User: The target is NADH-quinone oxidoreductase subunit NuoE.

Target sequence: MADGCRCQAQDQVDFSAVDRIIAEHGAGAGSLIPVLQLTQEAYGYLPAAVIERIAASLAVPATTVYGVATFYAQFRLRPMGKHTIRACHGTACHVAGADKITEAFERELGIKEGETTPDRMFTLESVACLGCCSLAPVAMIGEETYGRLSGDKVAAILRDIRKAESNNGK

Starting binder: GPFDQQIDYLQMLTNDELYDFIVNEGQRILERARKRGISLEEMREFVDRMIALAEKRGNERAVAAAKELKEYLNQ

Predicted complex (target, then binder):
């Protein structure tokens, strides 16, 4: 018995949440942005099948929905990574070298800002301020705050998280 | 242009919805465009197209809001 087969993702899409959101906010084109926002909160991202449902329900061409969604960096068309990295780019962190820290994350993860690693382990985001200016440069990973970052610390932090996930991924 | 699909979306909105979009989302769109490296000239064109759309509809509130957004952009 060989069970290595992976199921096709679109056979099991649950539309109940998006249908409720549309019913509550109205089915006009003017509801598009709030519907996309609430849908992302409900699903964690914007699945292609759900976007097609939104387009049909609001009578907005799917190409227009994609164009609006991809223009706003806050919308994710891919599943979120298990660990969300929020790199601070506030004024204090900028002075302290936040650009170099973001570049270190990008290099170590092999992704650009706003993207999720292919294994869905990490998502990298930039944020304006985390409120921890005395610790600049700062990033949050999940609920943990990491301050006074350097390229070496970024690499070490990511290695430790990957190691812990390998042990827990039993 | 970089704003073509945004303009397509705005053309689908009612007069009240267009006004609400400009007031609530206008600055955010311009700031995201700036972060993406979209030129000031392209952003001005976008706001001018918003003004033209609102004027074509006789949407006086949206015209006023889009002109305020243009002033914000020129700062």
């Amino acid at each position: 018995m060989a069970d290595g087969c992976r199921c096709q993702a679109q056979d099991q899409v649950d539309f109940s949440a998006v249908d409720r959101i549309i019913a509550e906010h109205g089915a006009g084109a003017g509801s598009l942005i709030p519907v996309l926002q609430l849908t992302q909160e409900a699903y964690g991202y914007l699945p292609a099948a759900v976007i097609e449902r939104i387009a049909a329900s609001l009578a907005v061409p799917a190409t227009t929905v994609y164009g609006v969604a991809t223009f706003y960096a806050q919308f994710r068309l891919r599943p979120m990574g298990k660990h969300t990295i929020r790199a601070c780019h506030g004024t204090a962190c900028h002075v302290a070298g936040a650009d170099k820290i973001t570049e270190a994350f990008e290099r170590e993860l092999g992704i650009k800002e706003g993207e999720t690693t292919p294994d869905r382990m990490f998502t990298l985001e930039s944020v304006a301020c985390l409120g921890c200016c005395s610790l600049a440069p700062v990033a949050m990973i999940g609920e943990e705050t990491y301050g006074r970052l350097s390229g070496d610390k970024v690499a070490a932090i990511l290695r430790d998280i990957r190691k812990a996930e390998s042990n827990n991924g039993k | 242009g970089p704003f073509d699909q945004q303009i397509d979306y705005l053309q689908m909105l009612t007069n009240d919805e267009l006004y609400d979009f400009i007031v609530n989302e206008g600055q955010r769109i311009l700031e995201r465009a700036r972060k993406r490296g979209i030129s000031l000239e392209e952003m001005r064109e976008f706001v001018d197209r918003m003004i033209a759309l609102a004027e074509k509809r006789g949407n006086e509130r949206a015209v006023a809001a889009a002109k305020e957004l243009k002033e914000y952009l020129n700062q």

Model: Every structure and binding outcome here is a computer prediction rather than a measurement.

User: Imagine a binder that differs from the start only by I29→T. How does its affinity compare?

Model: Its predicted affinity is lower. I29, in the binder's second helix, rests against target F71 and Y72, and with threonine the model cannot place the binder reliably. A smaller, polar side chain probably suits these aromatic rings poorly. The start remains the working design.

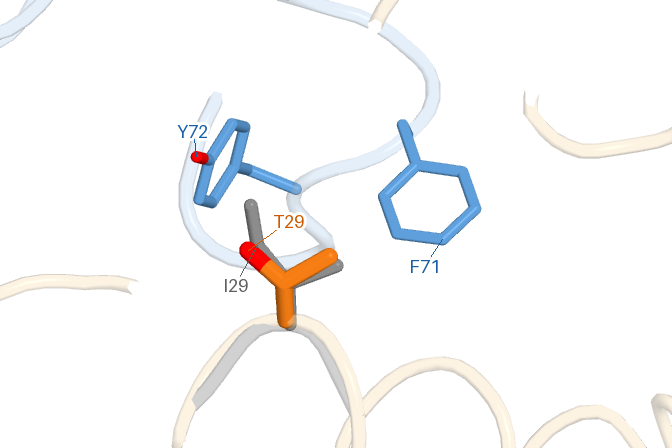
I29→T overlaid on the earlier pose beside target F71 and Y72, with the old side chain gray, the new one orange and target residues blue. The close-ups each come from a single predicted structure, whose polar contacts are dashed; the text follows the consensus of the predictions, so the two can differ.

User: What does Q5→L/D8→N/F21→Q/R36→S do to recognition of the target?

Model: Predicted recognition suffers, so we discard the set. In the first helix, Q5 lies against target G67 and D8 grazes T64. In the second, F21 meets target I33, while R36 leans on target F71 and hydrogen-bonds to its backbone. No dependable pose emerges. Losing the phenyl ring or arginine's reach could matter, but this step cannot separate the four mutations.

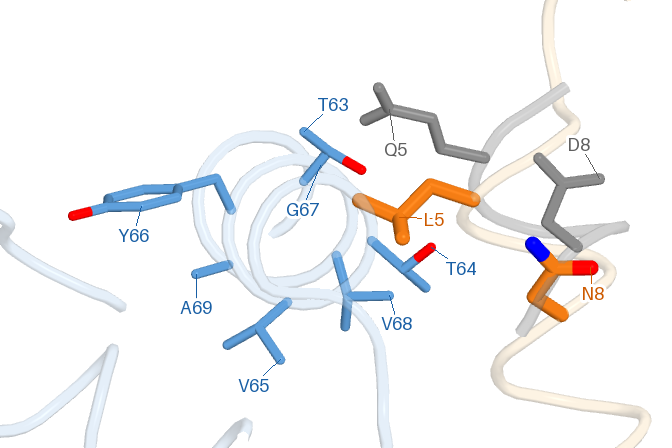
Q5→L and D8→N overlaid on the earlier pose, near target T64 and G67.

User: Is F3→Y/L13→Y/E25→S/I29→L worth pursuing?

Model: No, it is predicted to bind worse, with no clear docking position. The loop residues F3 and L13 normally touch target F71 and A29 respectively, E25 skims target I33 and Y72, and I29 meets target F71 and Y72. Added hydroxyls and altered shapes may spoil those fits, though no one mutation can be blamed.

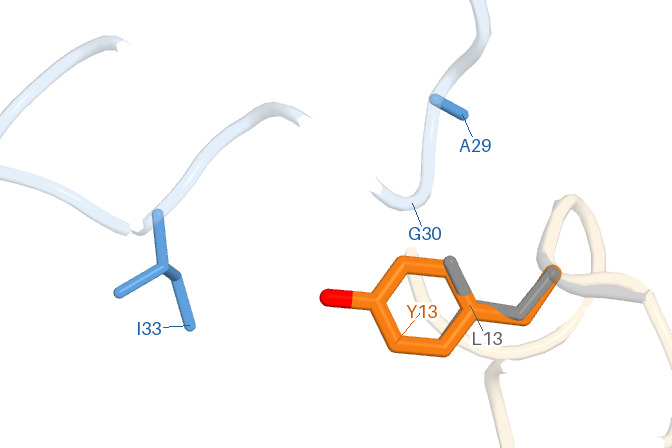
L13→Y overlaid on the earlier pose, near target A29, G30 and I33.

User: After R32→Q, does binding go down?

Model: No, predicted binding goes up. R32, in the second helix, only brushes the target from F71 to Q74. Glutamine settles against target F71 and Y72 and hydrogen-bonds to the backbone of A73, and binder E17 gains a bond to the backbone of target G30. The shorter, neutral amide seems to fit better where the target's helix gives way to a loop. This becomes the working design.

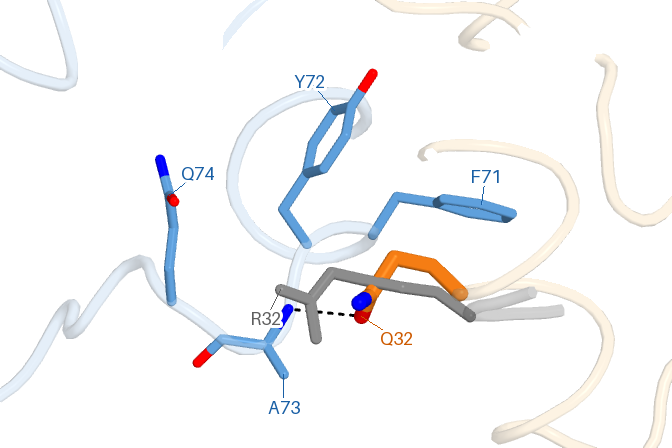
R32→Q beside target F71, Y72, A73 and Q74.

User: Does I29→E gain or lose affinity against the working design?

Model: It loses affinity in the prediction, and its placement becomes uncertain. Glutamate brings a charge to the spot where isoleucine covers target F71 and Y72. Together with the threonine result, this suggests the position needs a nonpolar side chain. We keep I29.

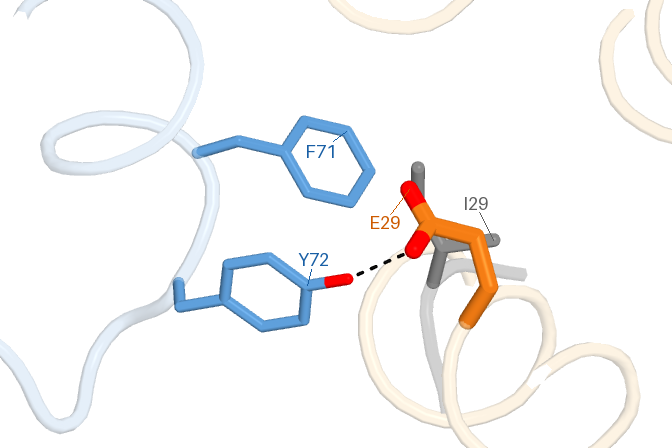
I29→E beside target F71 and Y72.

User: If Y9→F/L13→D/E17→D/R28→F were built, would it beat the working design?

Model: Probably not; it is predicted to fall far short, without a trustworthy pose. Y9, in the first helix, nestles among target A29, L32 and V68 and hydrogen-bonds to the backbone of A29. L13 also touches that alanine, E17 bonds to target G30, and R28 lies along target Y72 and bonds to Q74. The set removes polar groups at 9 and 28 and puts a charge at a nonpolar contact, any of which could hurt.

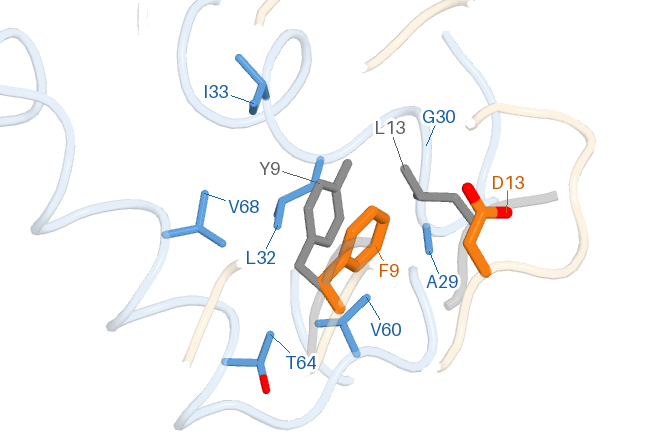
Y9→F and L13→D overlaid on the earlier pose, near target A29, G30, L32 and V68.

User: Picture the working design with P2→A/F3→M/Y9→R/Q32→F. How does affinity compare?

Model: Predicted affinity is much lower, and no convincing complex forms. P2 hardly reaches target F71, but F3 sits against it. Arginine brings charge into the largely nonpolar site of Y9, and phenylalanine cannot reproduce the bond from Q32 to target A73. Both are plausible costs, though neither is isolated.

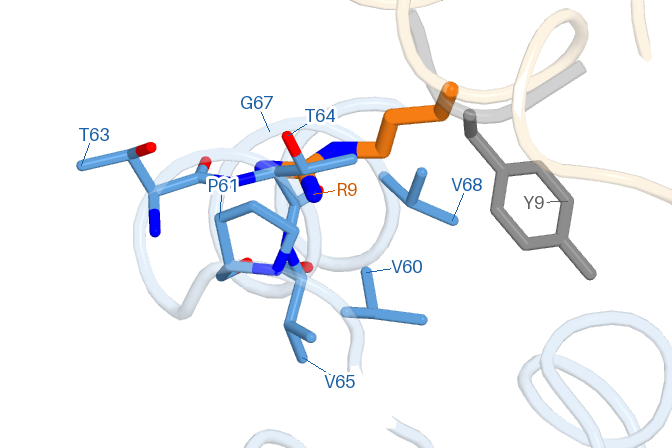
Y9→R overlaid on the earlier pose, near target V60, T64 and V68.

User: How does E25→M affect recognition?

Model: Recognition is predicted to suffer. E25, in the second helix, now rests on target I33, and methionine keeps that contact while adding target Y72. However, two hydrogen bonds to the target backbone disappear: binder E17 to G30 and binder Q32 to A73. The extra nonpolar contact may come at the price of a shifted fit, so E25 stays.

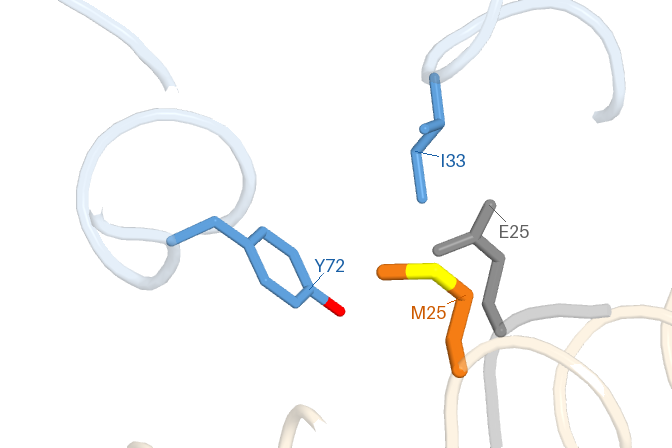
E25→M beside target I33 and Y72.

User: Is Y9→L/E17→H/E25→D/R28→H worth pursuing?

Model: No, its predicted binding is far worse, and the pose is unresolved. Leucine lacks the ring and hydroxyl that Y9 offers target A29, L32 and V68. The other mutations alter the contacts of E17 with target G30, E25 with target I33, and R28 with target Y72 and Q74. All three sets replacing Y9 fare very badly, which points to that residue without proving its role.

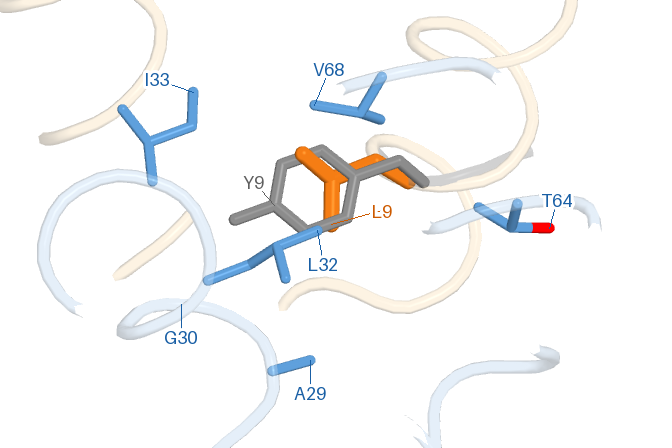
Y9→L overlaid on the earlier pose, near target A29, L32 and V68.

User: Does binding drop after F3→N?

Model: No, it rises in the prediction. In the binder's opening loop, asparagine only grazes target F71, where phenylalanine sits firmly. Elsewhere, binder Q32 gives up target F71 but gains contact and a backbone hydrogen bond with Q74. Binder R36 bonds to the backbone of target T70, while E17 loses target G30. The benefit may come from this resettling, since the local contact doesn't explain it. N3 enters the working design.

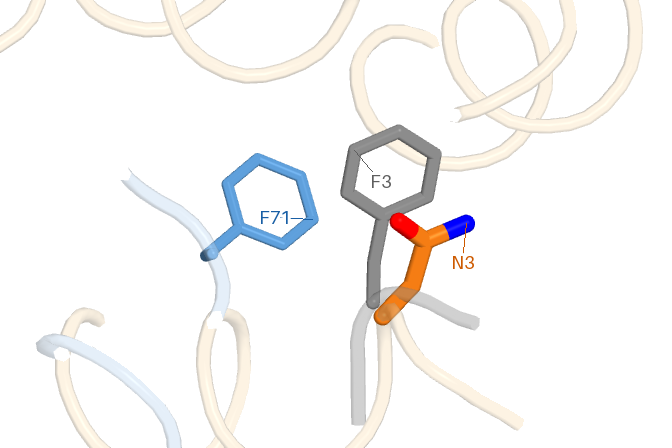
F3→N beside target F71.

User: Does N3→F/Q5→S/Q6→I/D8→A gain or lose affinity?

Model: It gains predicted affinity, and all four mutations carry forward. F3 returns to target F71, S5 keeps the contact with target G67, and A8, like the aspartate, scarcely meets target T64. I6 gives up glutamine's bond to the target G67 backbone but still lies against V68 and F71, a nonpolar surface that should suit isoleucine.

Binder E17 and F21 regain target G30 and I33 respectively, while Q32 loses target Q74 and binder A33 slips off target F71. The credit belongs to the set, so restoring F3 is not necessarily helpful in itself.

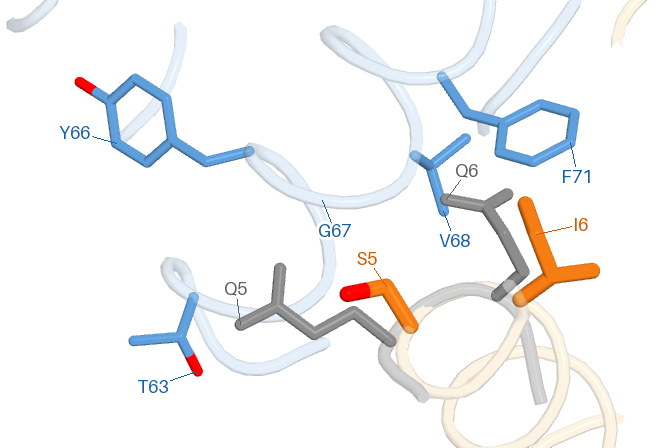
Q6→I and Q5→S near target G67, V68 and F71.

User: Would F3→Q/L13→Y/A33→L/R36→L beat the new working design?

Model: Probably not; the prediction puts it far behind, with no reliable pose. Binder F3 and R36 flank target F71, binder A33 just reaches it, and L13 touches target A29. Larger side chains at 13 and 33 might crowd the interface, and leucine lacks arginine's length, but their effects cannot be separated.

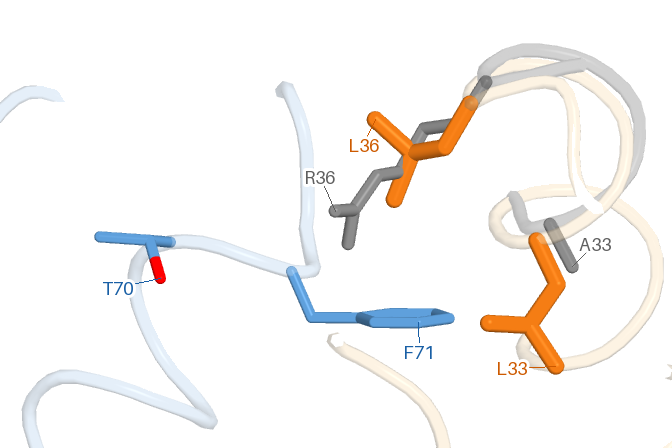
R36→L and A33→L overlaid on the earlier pose, beside target T70 and F71.

User: Imagine F3→L/L13→M/R28→K/I38→F instead. How does its affinity compare?

Model: It is predicted to be lower, so we leave these out. L3 still meets target F71, but M13 leaves target A29 and merely brushes G30, K28 loses target Y72, and F38, in a loop, has little of isoleucine's contact with target F71.

Binder Y9 gains target I33, and R36 bonds to the target backbone at T70 and F71. Against that, E25 loses target I33 and its hydrogen bond to Y72, and Q32 loses its bond to target A73. Similar chemistry apparently does not ensure a similar fit.

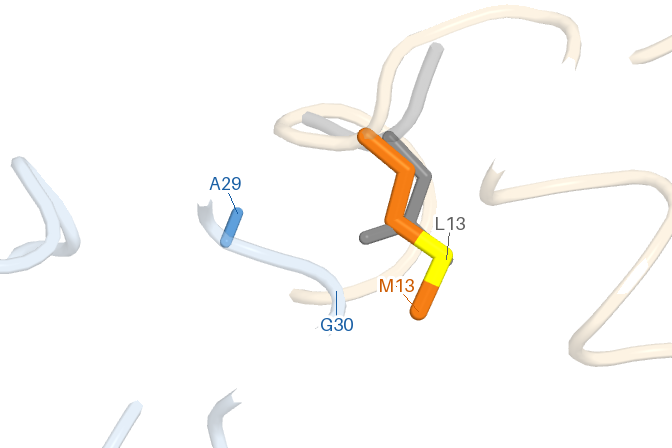
L13→M near target A29 and G30.

User: What does I29→V do to recognition?

Model: Predicted recognition is essentially the same. Valine keeps target F71 but no longer reaches Y72, and binder I38 also loses target F71. Valine is about the size of threonine, so the contrast between them suggests that staying nonpolar matters more than isoleucine's extra carbon. With no gain, I29 stays.

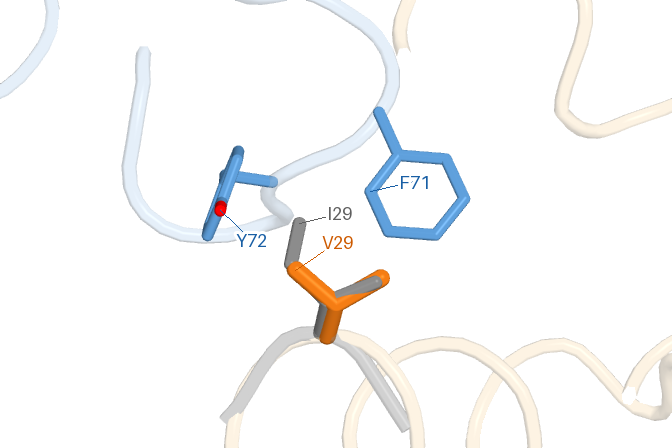
I29→V beside target F71 and Y72.

User: Is E17→D worth pursuing?

Model: Not for binding, which is predicted to be about unchanged. The shorter aspartate, in the second helix, still touches target G30 but loses the backbone hydrogen bond, and binder Q32 loses contact with target Y72. That bond seems dispensable here, though we retain E17.

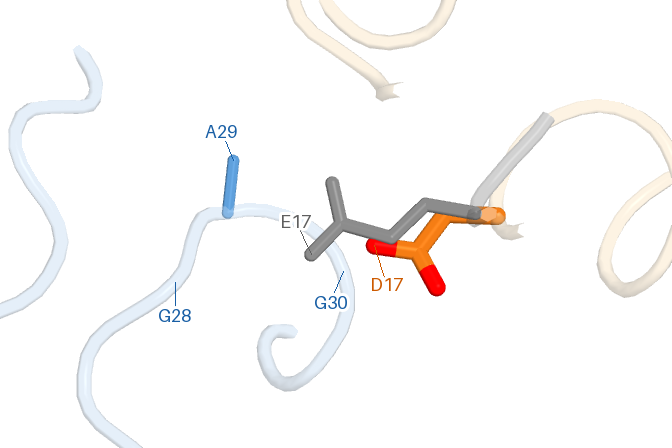
E17→D near target G28, A29 and G30.

User: Does binding fall after I7→M?

Model: No, it stays level in the prediction. Neither side chain at this first-helix position makes lasting contact with the target, which probably explains the indifference. We keep I7.

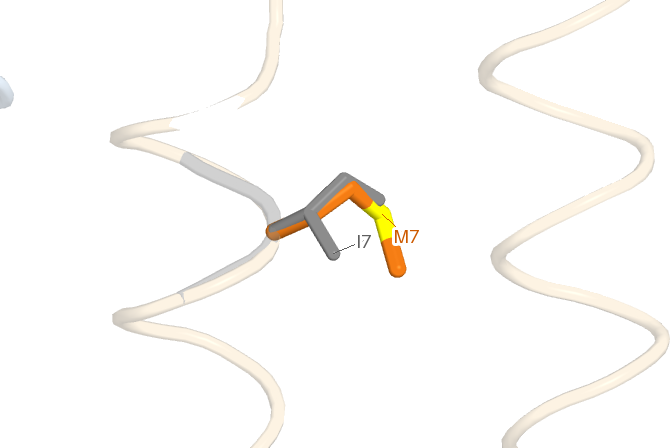
I7→M, with no target residue close enough to be drawn.

User: Does R36→K gain or lose affinity?

Model: Neither; predicted affinity is conserved, and R36 stays. Lysine rests on target F71 as arginine does. Both have a long carbon chain with a positive tip, so the chain may be what serves this contact.

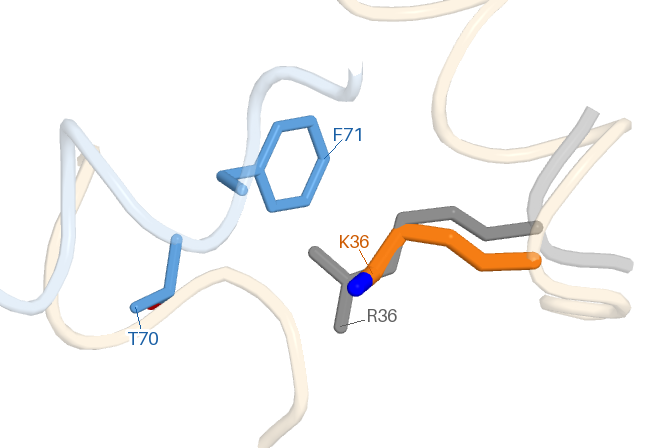
R36→K beside target T70 and F71.

User: Which design is best overall, and what does this target want?

Model: The best is the start plus Q5→S/Q6→I/D8→A/R32→Q, with a confidently modelled interface and far better predicted binding.

Final binder: GPFDSIIAYLQMLTNDELYDFIVNEGQRILEQARKRGISLEEMREFVDRMIALAEKRGNERAVAAAKELKEYLNQ

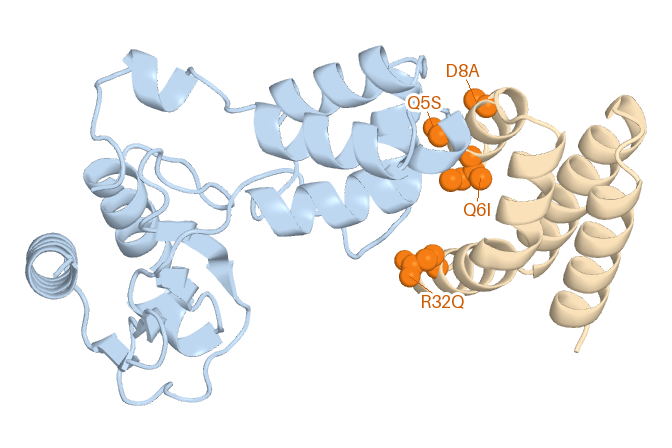
The final complex, with the target pale blue, the binder pale orange and side chains that differ from the start shown as orange spheres.

The predictions favor surrounding target F71 with nonpolar surface, supplied by binder F3, I6, I29, I38 and the chains of Q32 and R36. Position 29 does best with isoleucine or valine, 36 accepts arginine or lysine, and 3 can be polar in at least one context. At 32, glutamine is favored over arginine and bonds to the target A73 backbone. E25 and R28 also hold target Y72.

On the neighboring surface, the favored design keeps Y9 against target A29, L32 and V68, with nonpolar M12 on target V60 and P61, L13 on target A29, and F21 on target I33. Either acidic residue serves at 17.

The predictions argue against polar or charged residues at 29 and methionine at 25. Replacing Y9 or L13 also looks risky, though that evidence comes only from combined mutations.